Biochemist: How does a small helical protein grip a surface that mixes exposed aromatic and methionine side chains with open backbone groups and positive charges? That is the problem this cyclophilin TM1367-like domain-containing protein poses for a 70-residue minibinder.

Target: MNTIIIENEKIGQIRAKLLNNKNPNTVNTIIGNLPRELNLIAWGESLYEKMGLGIPAENTQIDCEVGDIGYWVRGDAMVIFFGKTPRSKNDYPVAASPVNVFAKTGGDCSIFKQFMTFSGTLKAGD

Starting binder: PSAKFIKESKPRFFELQIKMVKIADSIPDPEEILKELKKAIEEFKKKNPGDPLIPLFKDLWEFMRDKVYQ

Co-folded model of the target and the binder:
Amino acid sequence: MNTIIIENEKIGQIRAKLLNNKNPNTVNTIIGNLPRELNLIAWGESLYEKMGLGIPAENTQIDCEVGDIGYWVRGDAMVIFFGKTPRSKNDYPVAASPVNVFAKTGGDCSIFKQFMTFSGTLKAGD
Amino acid sequence: PSAKFIKESKPRFFELQIKMVKIADSIPDPEEILKELKKAIEEFKKKNPGDPLIPLFKDLWEFMRDKVYQ
């Protein structure tokens, strides 16, 4: 499995490439729990949801890039980064604390800026 | 929420989130952090009565509480 899909009625489908080399154990745990509903909430220009998967720290980072999808270890949550967060000093995303980045969106992430809350699905791609 | 609601509310919500991050970073005691976060939320409600963001403050507080106690 090389991709996942984020989907709702407002945006259609957004594909993301799985980063198997970067955080393989995080990828395997995420894909093992698909499909699932998403009920994300905005934190600056990111959307997150507590998932309760208990994924431990793997190859973590705090400085992220627009389009990164990660697992926020301390929050036990999936996060989609699409711009400046409350921790950012510049226009780049900065996580609240260490994140296992496990996927990268292939499209225009600015579409996520319209949401204070997001209801949709996360499912396997190809 | 409507596009107008999002456009008008997101900057205020972001500003509150930044303030809450600064509180969490400046205080070592988790219980004192939560006390100050609650105070910041109450001050926002006082300055902005009936603000459409107020229903989201439960989720925001729970997010920050989870950050502090993990």
């Amino acid at each position: 499995m090389n991709t996942i899909i984020i989907e709702n009625e407002k945006i259609g489908q957004i594909r993301a490439k799985l980063l198997n080399n970067k955080n393989p154990n995080t990828v395997n745990t995420i894909i093992g729990n698909l499909p699932r509903e998403l009920n994300l909430i905005a934190w600056g220009e990111s959307l997150y949801e507590k998932m309760g998967l208990g994924i431990p720290a793997e190859n973590t980072q705090i400085d992220c890039e627009v389009g990164d999808i990660g697992y926020w270890v301390r929050g036990d949550a999936m996060v989609i980064f699409f711009g400046k967060t409350p921790r950012s000093k510049n226009d780049y995303p900065v996580a609240a604390s260490p994140v296992n980045v496990f996927a990268k969106t292939g499209g225009d992430c600015s579409i996520f800026k319209q949401f204070m809350t997001f209801s949709g699905t996360l499912k396997a791609g190809d | 929420p409507s596009a107008k609601f999002i456009k008008e509310s997101k900057p205020r919500f972001f500003e509150l989130q930044i303030k809450m991050v600064k509180i969490a970073d400046s205080i070592p005691d988790p219980e004192e952090i939560l006390k100050e976060l609650k105070k910041a939320i109450e001050e926002f409600k006082k300055k902005n009565p009936g603000d459409p963001l107020i229903p989201l403050f439960k989720d925001l507080w729970e997010f920050m509480r989870d950050k502090v106690y993990q």

Structural biologist: The structures and binding effects here are plausible computed estimates, and none is measured. Each design is compared with the baseline, the best one so far.

Biochemist: Would Q to Y at position 17 bind better or worse than the start?

Structural biologist: Far worse, by prediction. In helix 1, the binder's Q17 hydrogen-bonds to the backbone of target A42 and G44. With tyrosine, the binder cannot be placed reliably. The ring is probably too bulky and cannot reproduce the amide's bonds.

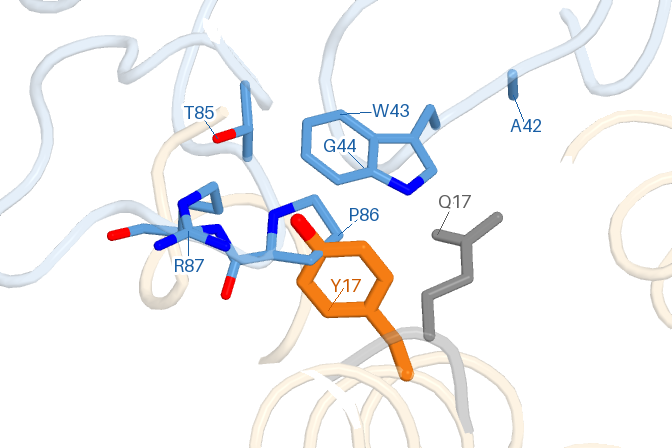
Q to Y at position 17, overlaid on the earlier pose, with the old side chain gray, the new orange, and target residues including A42, W43 and G44 blue. In every panel, a dashed line is a polar contact in that particular model; the description keeps to bonds found in a majority of the models.

Biochemist: If we introduce L to A at position 53, should we expect improvement?

Structural biologist: Yes, a large predicted gain, making this the baseline. Leucine in this loop rests against target M116, while alanine only grazes it, and binder K10 gains a hydrogen bond to target F115's backbone. Less bulk may let the partners settle closer.

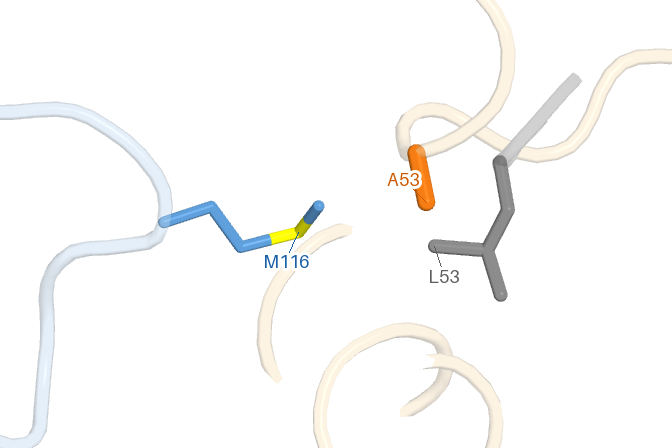
L to A at position 53, beside target M116.

Biochemist: Is F to Y at position 13 likely to strengthen binding?

Structural biologist: No, it is predicted to weaken it. Either ring lies against target M116 from helix 1, and binder F63 gains contact with target A96. The contacts don't explain the decline, though partly burying a hydroxyl could be costly.

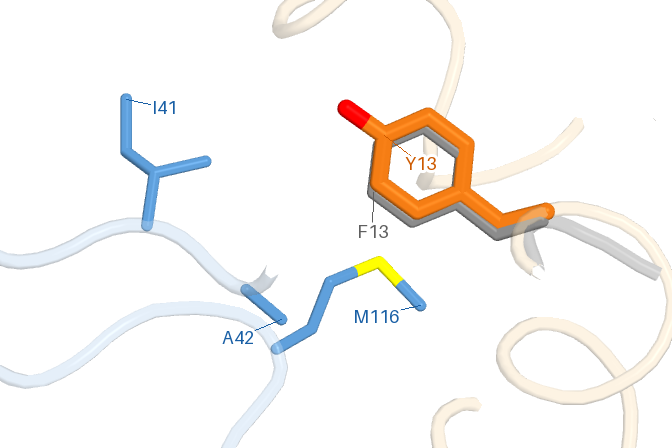
F to Y at position 13, near target I41, A42 and M116.

Biochemist: Predict the consequence of F to L there.

Structural biologist: Probably no change in modelled engagement, so phenylalanine stays. Leucine still meets target M116, although binder K10 loses its hydrogen bond to target K113's backbone. An aromatic ring seems unnecessary here.

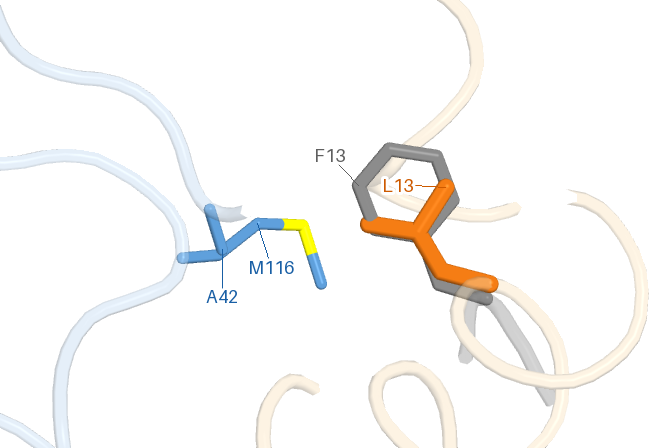
F to L at position 13, near target A42 and M116.

Biochemist: Would A to R at position 53, with L to V at position 60, bind better or worse?

Structural biologist: Far worse in the prediction, with no trustworthy bound arrangement. In the baseline, binder A53 skims target M116, and binder L60 in helix 3 skims target W43. Arginine may bring back crowding and add charge, but the valine could also be responsible.

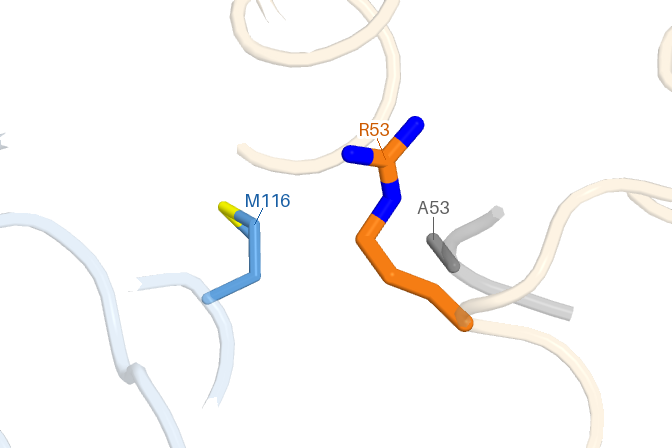
A to R at position 53, with target M116.

Biochemist: Should we expect improvement from F to E at position 5 plus D to V at position 66?

Structural biologist: Yes, a large one is expected, and both enter the baseline. Position 5 has no lasting target contact either way. In helix 3, aspartate hardly reaches target K50 and R74, whereas valine nestles against target W72 and R74. Binder K10 also gains contact with target Q114, and binder F63 with target A96. Valine plausibly suits the indole and arginine's hydrocarbon stem, but neither mutation can be credited alone.

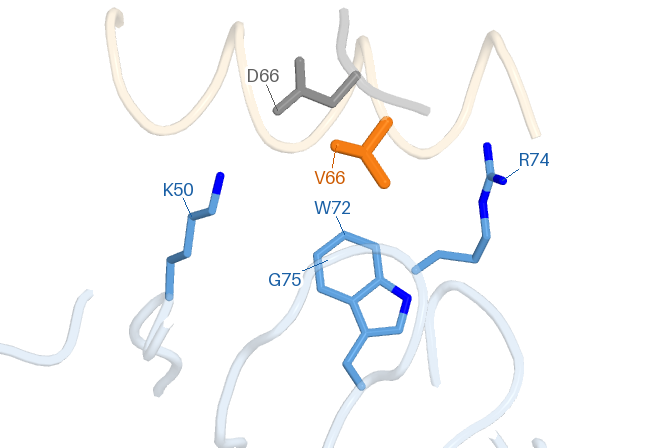
D to V at position 66, among target K50, W72, R74 and G75.

Biochemist: Is K to V at position 67 likely to strengthen binding?

Structural biologist: Yes, that is the prediction, and it becomes the baseline. This helix 3 lysine holds a positive charge near target R87. Valine only brushes target W72, R87 and A96, so the benefit presumably comes from removing repulsion.

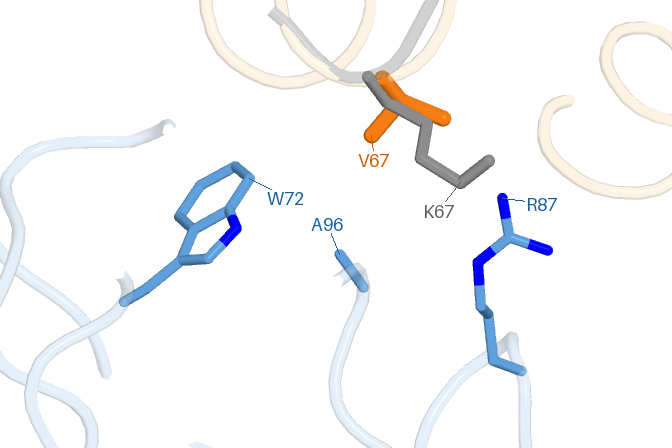
K to V at position 67, near target W72, R87 and A96.

Biochemist: What does F to V at position 63 do to engagement?

Structural biologist: No change is predicted, so the baseline stands. From helix 3, valine keeps phenylalanine's contacts with target W43, Y48 and W72, losing only A96. A smaller hydrophobic group apparently satisfies this aromatic patch.

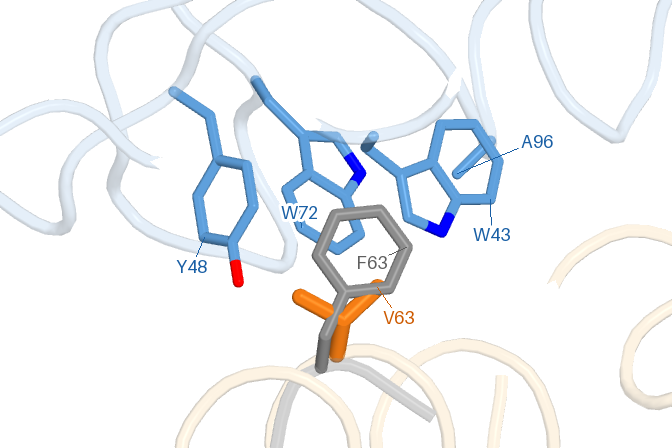
F to V at position 63, with target W43, Y48, W72 and A96.

Biochemist: Better or worse with V to R at position 21 and P to W at position 52?

Structural biologist: Worse, as computed. In helix 1, arginine gains a hydrogen bond to target P86's backbone but gives up valine's contact with target W43. Either loop residue at 52 scarcely reaches target M116. The binder also loses D25's salt bridge to target R87, K10's contact with target Q114 and A53's with target M116. A positive charge beside R87 may be unwelcome, though the two mutations aren't separated.

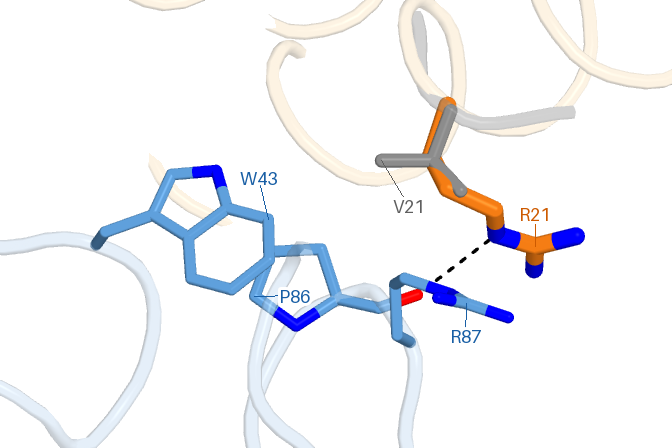
V to R at position 21, beside target W43, P86 and R87.

Biochemist: If we introduce D to E at position 59 and Q to M at position 70, should the binder improve?

Structural biologist: No, expect no meaningful change. Either acid in helix 3 leans on target I41. At the binder's end, methionine loses glutamine's hydrogen bond to target S97 but lies against both S97 and R74, perhaps an even trade. Neither mutation is kept.

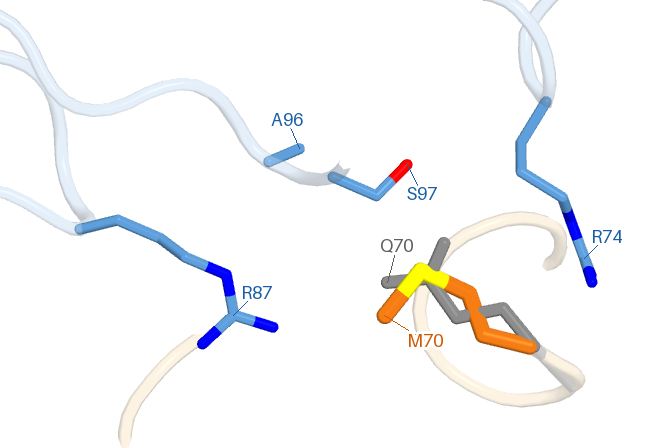
Q to M at position 70, near target R74, R87, A96 and S97.

Biochemist: Is D to N at position 25 likely to strengthen binding?

Structural biologist: No, it is predicted to be neutral, and aspartate stays. The helix 1 salt bridge to target R87 disappears, and asparagine finds no stable partner. Perhaps that ion pair earns little more than it costs in shed water.

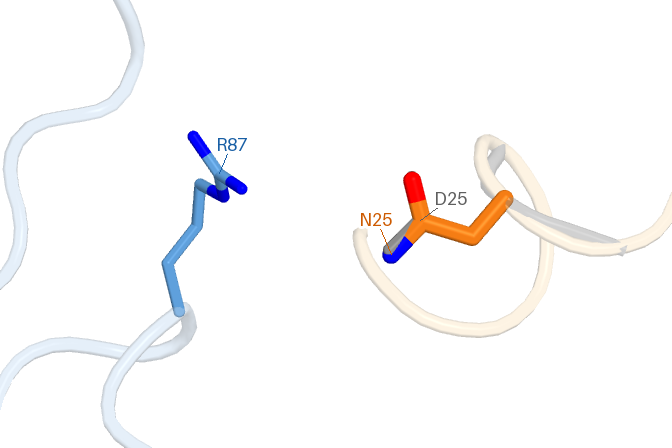
D to N at position 25, with target R87.

Biochemist: Predict the consequence of F to L at position 14.

Structural biologist: Modelled engagement is about the same, so the baseline holds. Phenylalanine spreads from helix 1 across target G44, K84, T85 and P86, while leucine just skims G44 and P86. The contacts don't explain why that loss is tolerated.

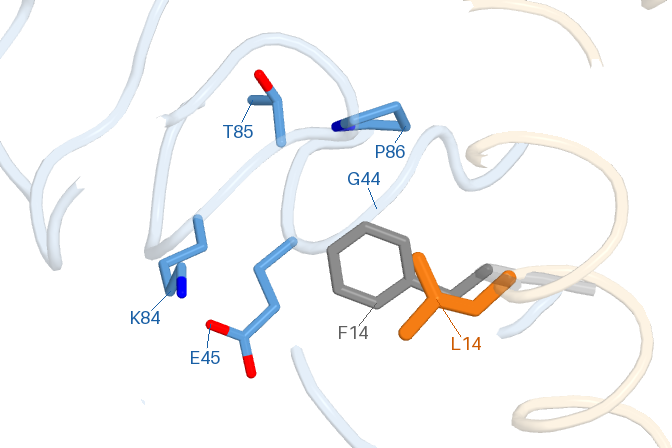
F to L at position 14, near target G44, K84, T85 and P86.

Biochemist: Would K to E at position 22 with D to P at position 59 bind better or worse?

Structural biologist: Neither, by prediction, and they aren't kept. Position 22 in helix 1 makes no persistent target contact with either charge. Proline meets target I41 as aspartate does, suggesting that contact needs no acid.

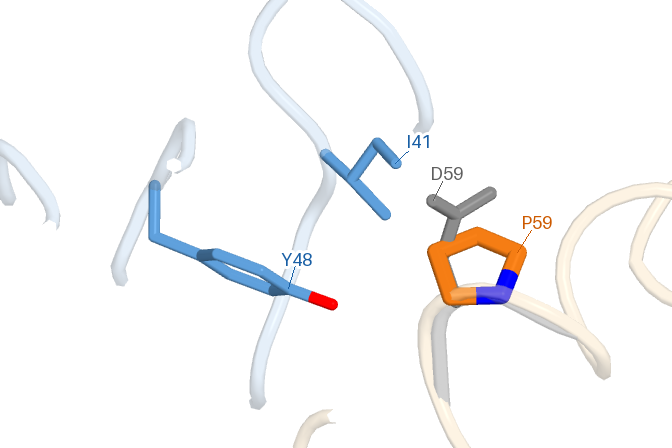
D to P at position 59, beside target I41 and Y48.

Biochemist: Should we expect a gain from E to K at position 15 plus F to L at position 63?

Structural biologist: No, expect much the same, leaving the baseline unchanged. Position 15 in helix 1 stays off the interface, and leucine retains target W43, Y48 and W72 but not A96. Binder D59's backbone gains a hydrogen bond to target Y48, while binder K10 and L56 lose target Q114 and I41, respectively. These shifts may cancel.

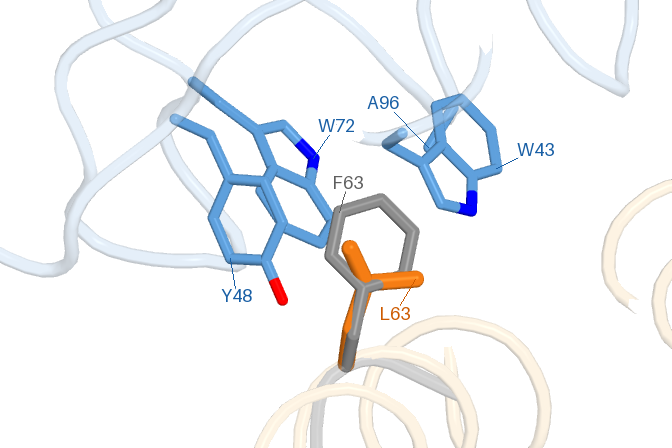
F to L at position 63, with target W43, Y48, W72 and A96.

Biochemist: Is F to A at position 13 likely to strengthen binding?

Structural biologist: No, the computed effect is neutral, so it isn't adopted. Alanine loses the ring's contact with target M116. Binder S9 and K10 lose M116 too, and K10 parts from target Q114. Since leucine and alanine are both tolerated, tyrosine's penalty more plausibly reflects its hydroxyl than any need for phenylalanine.

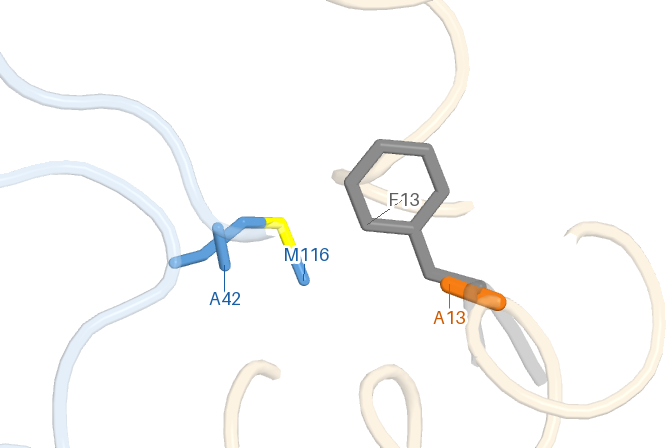
F to A at position 13, near target A42 and M116.

Biochemist: What is the consequence of P to K at position 28?

Structural biologist: Probably no change in predicted engagement, and proline remains. Neither residue in this binder loop makes sustained contact with the target.

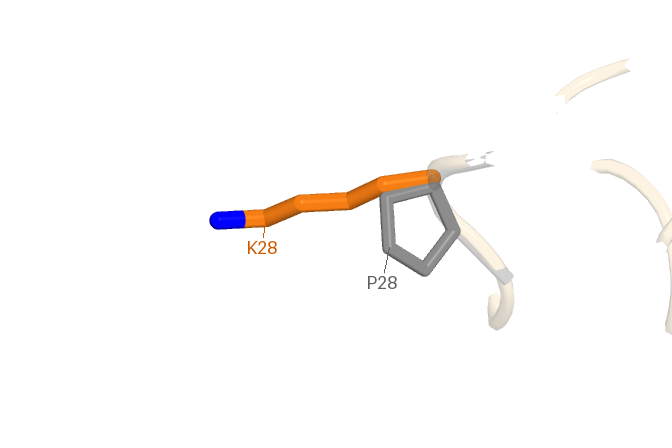
P to K at position 28, with no target residue close enough to draw.

Biochemist: Which design comes out best overall?

Structural biologist: The one carrying F to E at position 5, L to A at position 53, D to V at position 66 and K to V at position 67. It is predicted to be far better than the start, with a confidently modelled interface.

Final binder: PSAKEIKESKPRFFELQIKMVKIADSIPDPEEILKELKKAIEEFKKKNPGDPAIPLFKDLWEFMRVVVYQ

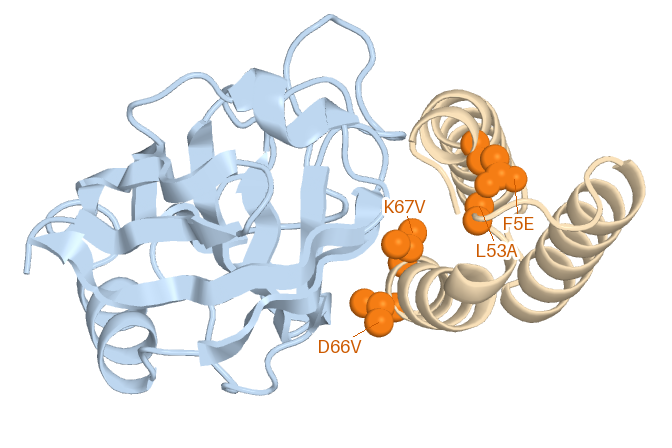
The final complex, with the target pale blue, the binder pale orange and side chains that differ from the start as orange spheres.

Biochemist: So what does this target want from a binder?

Structural biologist: The predictions favor backbone hydrogen bonds from helix 1: glutamine at 17 for target A42 and G44, and lysine at 10, though never varied, for target K113 and F115. Nonpolar residues at binder positions 14, 18 and 21 cover the loop around target P86. From helix 3, they favor phenylalanine, leucine or valine at 63 against the target's aromatic patch, an uncharged residue at 67, and valine at 66, judged only alongside glutamate at 5. Binder position 53 does best small, beside target M116.

They argue against a bulky ring at 17, tyrosine at 13, large side chains at 53 and positive charge near target R87, although a salt bridge to that arginine appears optional.